# Mutating a minibinder against a putative peptidoglycan binding domain protein

The target was a putative peptidoglycan binding domain protein from Clavibacter michiganensis.

Target sequence: MISTGTPPDVSTSNAASRHCDEHYSYHLGDDRPSDVNHFPAYEDVSIETGRCTLEKGTRGEGVATLQASLSQCYHRGLTEDGIFGTATDNVLLAVQRQIGVTVYGVYGPNTGSAMLHTGNPCRRVPADVIRE

Starting binder sequence: MSLERIDRRDVTVLRLEKEDGSFRLDLRIRRSEAKSEEERREILREAFERLLEKKEEYEGEEEITEEIVEEIIESILEVLRKFGVKADFVWRIR

In silico complex, binder last:
């Protein structure tokens, strides 16, 4: 069953879908020495490094980072092999349902802004880091 | 290495990176963190100066490691603490 609520993560403003082929590290500037979180990203000349997508058929470092978040932060028992297959798709659908975003099996900026990302502790990465 | 300032409406980014693509660190300072434009300019000036010192310190380094990134972040946190402000760091190494 697919939700018809929140619009999909993929935007028509992107001339072509950009896959998240790597990851970036996020650190909140306070006194906590180990607060590092990793999120799927791609290299850009701009500051919008998390404005990318992952979907079934995608592979690479971005997929592995997403899988780590789904496994470690949502306890879903997912292999972090960097291959977005049926298992990853099923887990992402379940997590999208759990966190209340559009349930369609594509990771993008809306899902990325709403979900917890792997780190110690797991936490959200601010939307303006993901989208901007 | 290069050090660049990128201004947006609500945030300024100070970007330190190696030209070979092996390292990038963005210090993000939101406009809302400063009590006034005068304070914002001072925060940015001091943060930029500290990042310039780190750029010079690590200019010849072949490999930027996580330990080096942590040292750079800690050095910048010293500046931010003087003003009582928070900022974000977004970085990657290859």
């Amino acid at each position: 069953m697919i939700s018809t609520g929140t619009p999909p993560d993929v935007s028509t403003s992107n001339a072509a879908s950009r896959h998240c082929d790597e990851h970036y590290s996020y650190h909140l500037g306070d006194d906590r020495p180990s607060d590092v979180n990793h999120f799927p990203a791609y290299e850009d000349v701009s500051i919008e490094t998390g404005r990318c997508t992952l979907e079934k058929g995608t592979r690479g470092e971005g997929v592995a980072t997403l899988q780590a978040s789904l496994s470690q932060c949502y306890h879903r028992g997912l292999t972090e092999d960097g291959i977005f297959g049926t298992a990853t798709d099923n887990v992402l659908l379940a997590v999208q349902r759990q966190i209340g975003v559009t349930v369609y099996g594509v990771y993008g900026p809306n899902t990325g802004s709403a979900m917890l990302h792997t780190g110690n502790p797991c936490r959200r990465v601010p939307a303006d880091v993901i989208r901007e | 290495m290069s050090l660049e300032r990128i201004d947006r409406r609500d945030v300024t980014v100070l970007r330190l990176e190696k030209e070979d693509g092996s390292f990038r660190l963005d210090l993000r300072i939101r406009r809302s963190e400063a009590k006034s434009e005068e304070e914002r300019r001072e925060i940015l000036r001091e943060a930029f100066e500290r990042l310039l010192e780190k750029k010079e310190e690590y200019e010849g380094e072949e490999e930027i490691t996580e330990e080096i990134v942590e040292e750079i972040i800690e050095s910048i946190l010293e500046v931010l603490r003087k003003f009582g402000v928070k900022a974000d760091f977004v970085w990657r190494i290859r």

All structures and binding outcomes here were computed, and none was measured in an assay.

## Candidate 1: L14→F and I64→F

Placing phenylalanine at binder positions 14, in strand 2, and 64, in a loop, gave higher predicted affinity than the starting design. Neither position made steady contact with the target before or after, so the interface did not explain the gain. The larger rings may have improved the binder's own packing. Both were carried forward, making this design the baseline for comparison.

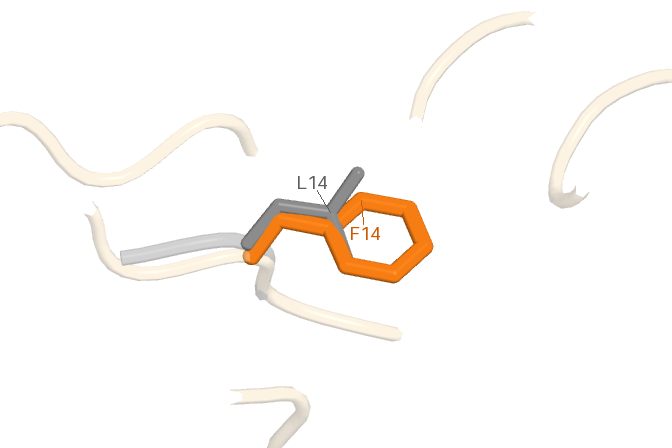
L14→F, with no target residue near enough to draw; close-ups show old side chains in gray, new ones in orange and target residues in blue. Only one of the repeated predictions is pictured each time, with dashes for its possible hydrogen bonds; the discussion ignores those that don't recur across predictions.

## Candidate 2: R24→L

R24→L, in strand 3, was strongly disfavored by the calculation. The arginine had formed a salt bridge with target E43, hydrogen-bonded to target Y24 and the D44 backbone, and rested against Y24. Leucine only grazed that tyrosine, and binder I6 lost contact with target I47. The site apparently needed arginine's reach and polar tip.

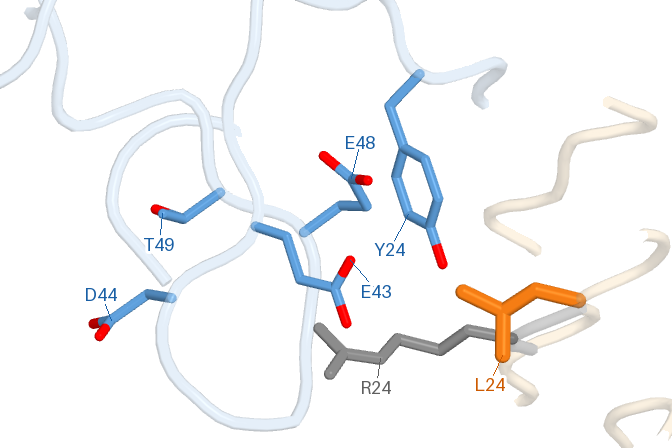
R24→L beside target Y24, E43 and D44.

## Candidate 3: D26→E and W91→F

Predicted affinity was much lower with D26→E in strand 3 and W91→F in strand 4. Binder position 26 stayed at the fringe of the interface, while F91 kept tryptophan's backbone hydrogen bond to target S25 and its packing against S25 and V36. Elsewhere, new hydrogen bonds appeared, but binder R28 lost its salt bridge to target D128. These shifts did not clearly explain so large a drop.

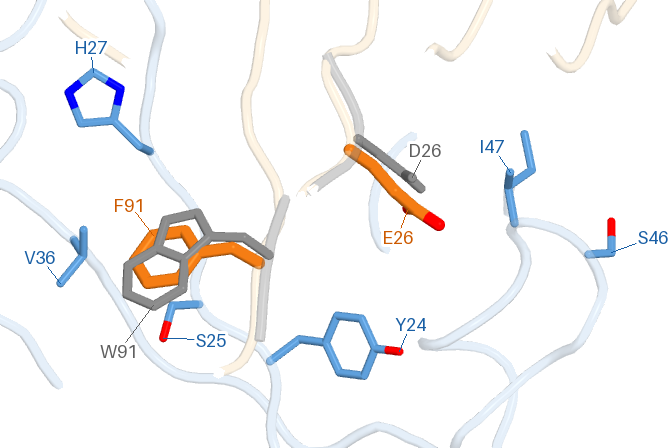
W91→F and D26→E with target S25, V36, S46 and I47.

## Candidate 4: R9→E

The loop mutation R9→E left predicted affinity about the same and was not kept. Neither side chain steadily touched the target, which probably explained why a charge reversal was tolerated.

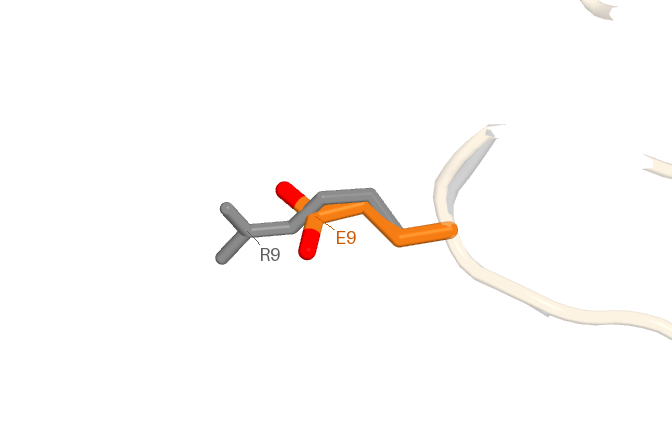
R9→E, with no target residue close enough to show.

## Candidate 5: R15→V and F89→L

Together, R15→V in strand 2 and F89→L in strand 4 had a large negative predicted effect. In the baseline, R15 hydrogen-bonded to the backbone of target V45 and S46, while F89 lay against target H27 and paired with its backbone. The mutant could not be placed reliably, so its contacts were unknown. Valine's side chain cannot donate hydrogen bonds, a plausible cost, though losing the aromatic ring may also have mattered.

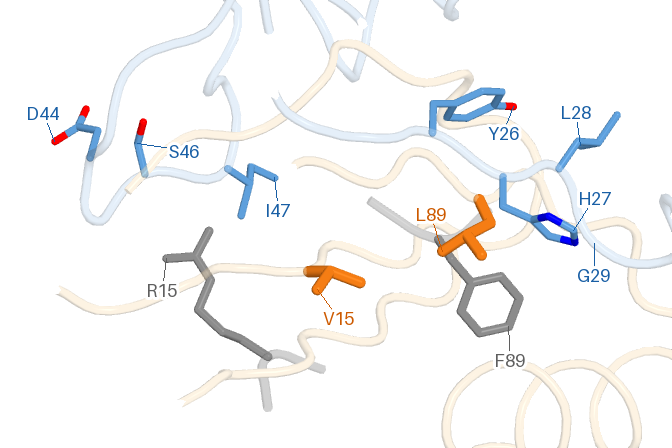
F89→L and R15→V laid onto the baseline pose, near target H27, G29, S46 and I47.

## Candidate 6: R81→F and W91→D

The calculation strongly disfavored R81→F in helix 2 combined with W91→D in strand 4. R81 had only brushed target D30, whereas W91 had covered target S25 and V36. No dependable binding pose emerged. Putting a small, charged group beside a hydrophobic valine could have been costly, but the mutations were not separated.

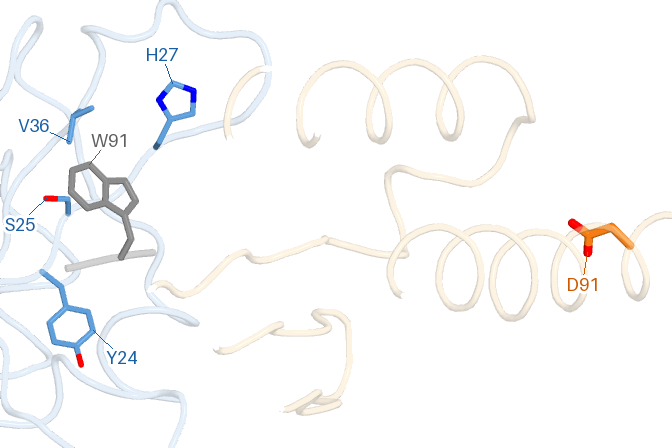
W91→D overlaid on the baseline pose, with target S25, H27 and V36.

## Candidate 7: R9→E and V11→I

Pairing the loop mutation R9→E with V11→I in strand 2 raised predicted affinity, and both entered the baseline. E9 still had no steady partner, but I11 lightly touched target I47 and D128, where valine had made no steady contact. Binder D88 gained packing against target L28, while binder R28 lost a hydrogen bond to the target D128 backbone. Because R9→E alone had been neutral, isoleucine's extra methyl group was the likelier contributor.

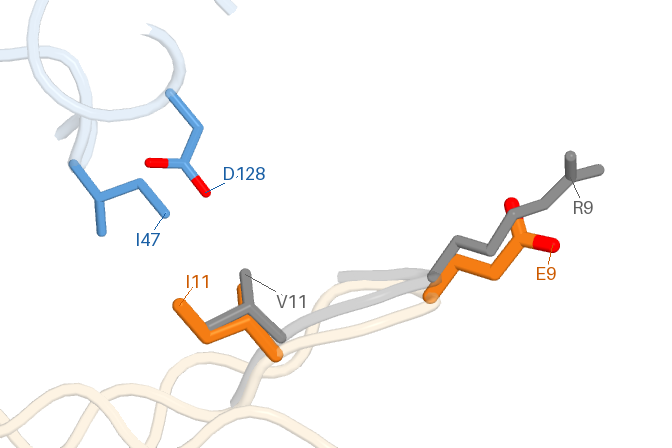
V11→I and R9→E, shown with target I47 and D128.

## Candidate 8: R24→Y and D88→Y

Tyrosines at binder positions 24, in strand 3, and 88, in strand 4, lowered predicted affinity. The first still packed against target Y24 but lacked arginine's hydrogen bonds and salt bridge. The second exchanged a hydrogen bond to target Y26 for one to target D128 and added contact with V129. Those gains apparently failed to offset the losses, which included binder I6's packing and R28's salt bridge.

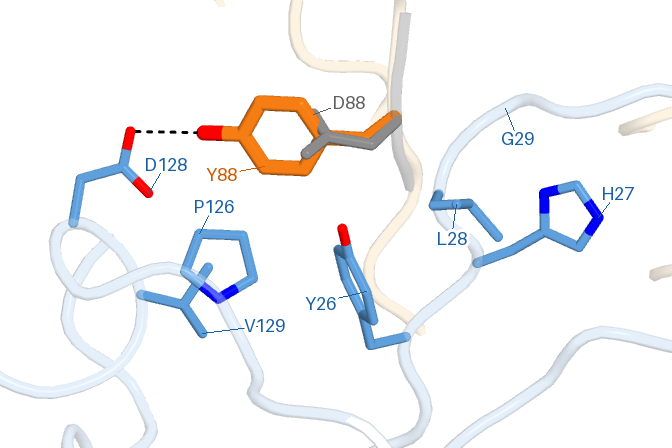
D88→Y among target Y26, L28, D128 and V129.

## Candidate 9: R8→E and R28→F

R8→E in strand 1 and R28→F in strand 3 gave far lower predicted affinity. Position 8 stayed against target I47 but switched its salt bridge from target E48 to R131. F28 lost arginine's bridge to target D128 and only skimmed V129, which binder V90 also stopped packing against. Removing two positive charges probably suited this acidic surface poorly.

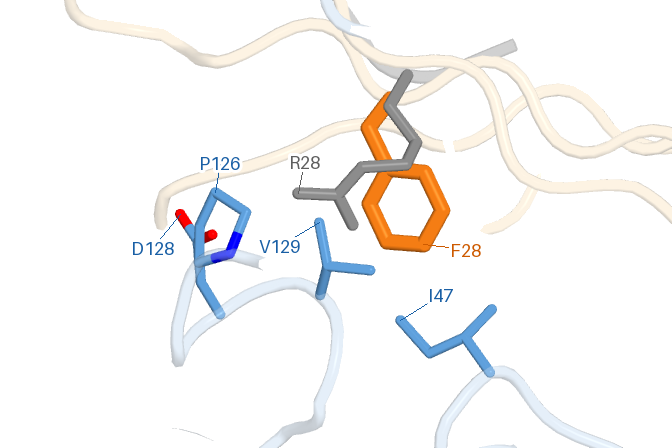
R28→F near target I47, D128 and V129.

## Candidate 10: R8→Q

On its own, R8→Q in strand 1 had a negative predicted effect. Glutamine preserved the packing against target I47 but, being neutral, could not form the salt bridge with target E48. With no other contacts changing, this comparison suggested that the positive charge itself was useful.

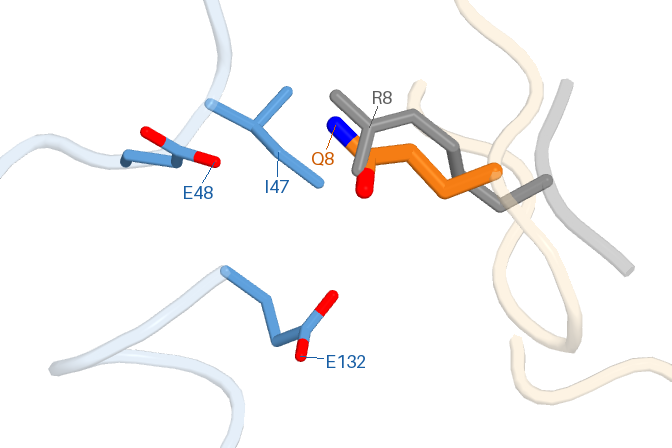
R8→Q with target I47, E48 and E132.

## Candidate 11: I11→V and F14→L

Restoring two starting residues in strand 2, through I11→V and F14→L, was disfavored by the calculation. V11 grazed target I47 but no longer D128, and position 14 still lacked a steady target contact. Among other shifts, binder D88 lost the packing against target L28 that had arrived with I11. The result supported keeping I11 and F14 without revealing their separate contributions.

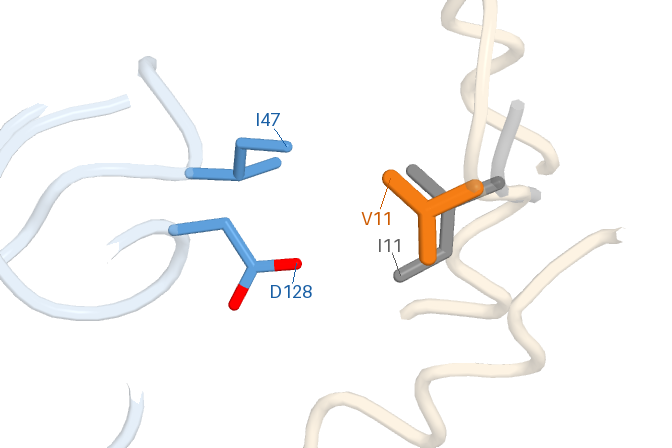
I11→V beside target I47 and D128.

## Candidate 12: R15→V and R81→W

Predicted affinity fell sharply with R15→V in strand 2 and R81→W in helix 2. R81 had no steady target contact in this baseline, while R15 held the backbone of target V45 and S46. As in candidate 5, the binder's placement became uncertain. The shared R15→V was the natural suspect, although it had company both times.

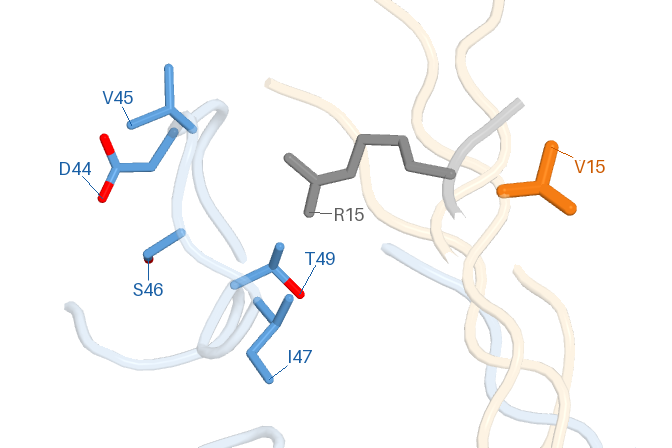
R15→V superimposed on the baseline pose, near target V45, S46 and I47.

## Candidate 13: D88→W

The single mutation D88→W, in strand 4, had a strongly negative predicted effect. Tryptophan lay against target Y26 and L28, as aspartate had, but lost the hydrogen bond to Y26. Binder R28 also traded its salt bridge with target D128 for hydrogen bonds to the target backbone. A small, polar acid seemed to support this network better than a bulky ring.

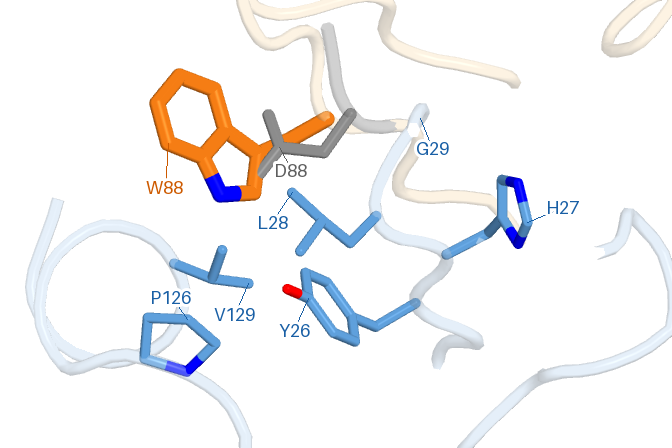
D88→W next to target Y26, L28, P126 and V129.

## Candidate 14: E62→G

The calculation was essentially indifferent to the loop mutation E62→G, so the baseline stood. Neither residue engaged the target steadily, and any flexibility added by glycine had no evident consequence.

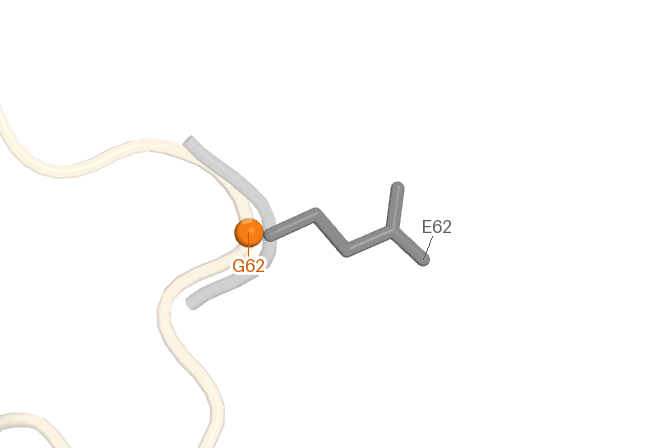
E62→G, with no target residue within drawing range.

## Candidate 15: I6→D and F89→Y

Combining I6→D in strand 1 with F89→Y in strand 4 made predicted affinity much lower. Aspartate gave up isoleucine's hydrophobic contact with target I47. Y89 retained the backbone bond and packing with target H27 and added contact with G29. The loss at position 6 therefore looked more damaging, though neither mutation was tested alone.

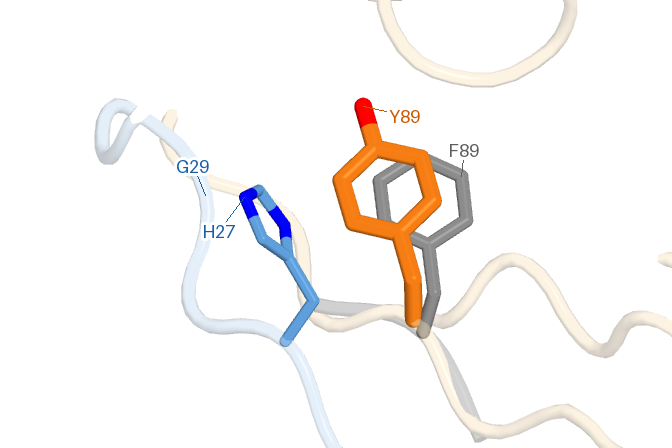
F89→Y with target H27 and G29.

## Candidate 16: D88→F and R92→Y

Two strand 4 mutations, D88→F and R92→Y, were heavily disfavored as a pair. F88 extended its packing to target P126 but lost the hydrogen bond to target Y26. Y92 stayed against target Y24 without arginine's salt bridge to E43, and binder R24 lost its bridge to that glutamate too. Aromatic packing again appeared to be a poor substitute for polar contacts.

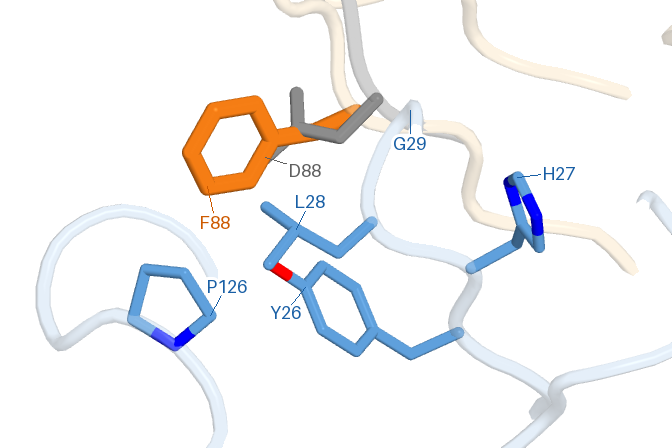
D88→F beside target Y26, L28 and P126.

## Candidate 17: R28→H and W91→T

Predicted affinity hardly changed with R28→H in strand 3 and W91→T in strand 4, and neither was retained. H28 lost the salt bridge and only lightly touched target D128 and V129. T91 kept the backbone bond to target S25, replacing tryptophan's packing with packing and a hydrogen bond at target H27. Binder R92 gained a salt bridge to target E22. Gains may have balanced losses, and neither original residue appeared indispensable.

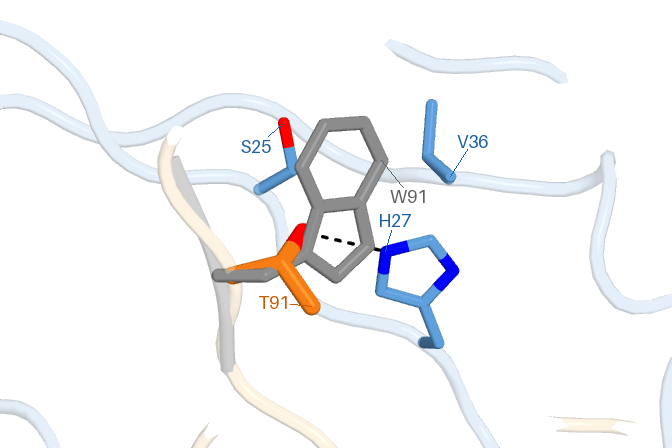
W91→T with target S25, H27 and V36.

## Candidate 18: E74→R

E74→R, in helix 2, was favored by the calculation and joined the baseline. Glutamate had made no steady target contact, whereas arginine rested against target P33, although binder A87 lost its backbone hydrogen bond to target G29. The longer side chain may have helped through packing, and its positive charge may have suited the acidic target even without a new salt bridge.

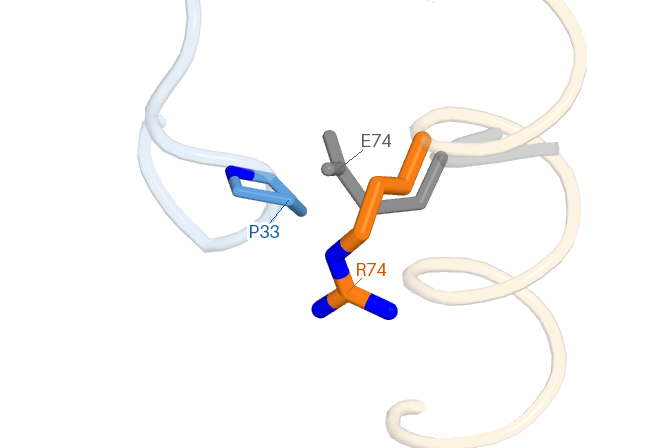
E74→R beside target P33.

## Candidate 19: R15→L and E70→L

Leucines at binder positions 15, in strand 2, and 70, in helix 2, had a large negative predicted effect. L15 lost the hydrogen bonds to target V45 and S46. E70 had packed against target P33 and S34, but L70 merely brushed target H27, P33 and V36. The binder shifted, and its I6 and V13 left target I47. This was consistent with R15 anchoring that target loop, though E70→L may have shared the cost.

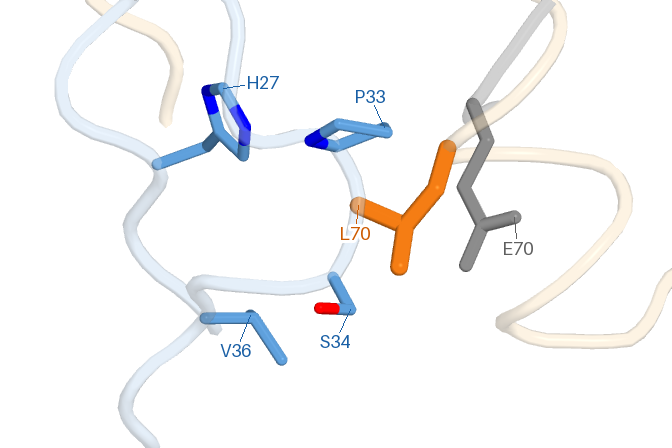
E70→L near target H27, P33, S34 and V36.

## The final design

Candidate 18 was the best design overall. It carried R9→E, V11→I, L14→F, I64→F and E74→R, with a confidently modelled interface and much higher predicted affinity than the start.

Final binder sequence: MSLERIDREDITVFRLEKEDGSFRLDLRIRRSEAKSEEERREILREAFERLLEKKEEYEGEEEFTEEIVEEIIRSILEVLRKFGVKADFVWRIR

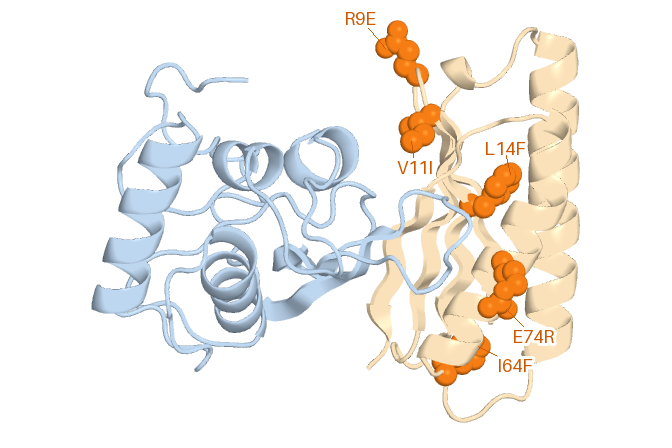
The final complex, with the target in pale blue, the binder in pale orange and side chains that differ from the start as orange spheres.

## What this target wants from a binder

The predictions favored a binder strand that paired with the target's backbone, through F89 at target H27 and W91 at target S25, with hydrophobic V90 against target Y24, F39 and V129. At position 88, aspartate, hydrogen-bonded to target Y26, was preferred over every design with an aromatic there. Position 91 tolerated threonine, at least alongside R28→H.

Around that strand, the favored designs used arginines: binder R8 at target E48, R24 and R92 at target E43, and R15 at the backbone of target V45 and S46. Binder R28 and R30 paired with target D128, though R28 seemed more negotiable. Hydrophobic binder residues I6, V13 and, marginally, I11 met target I47, while R74 reached target P33.

The calculations argued against replacing the arginines at 15, 24 or 92 with hydrophobic or aromatic residues, removing the positive charge at 8, or placing aspartate at 6 or 91. The evidence was cleanest for positions 8, 24, 74 and 88, where single mutations isolated the predicted effect.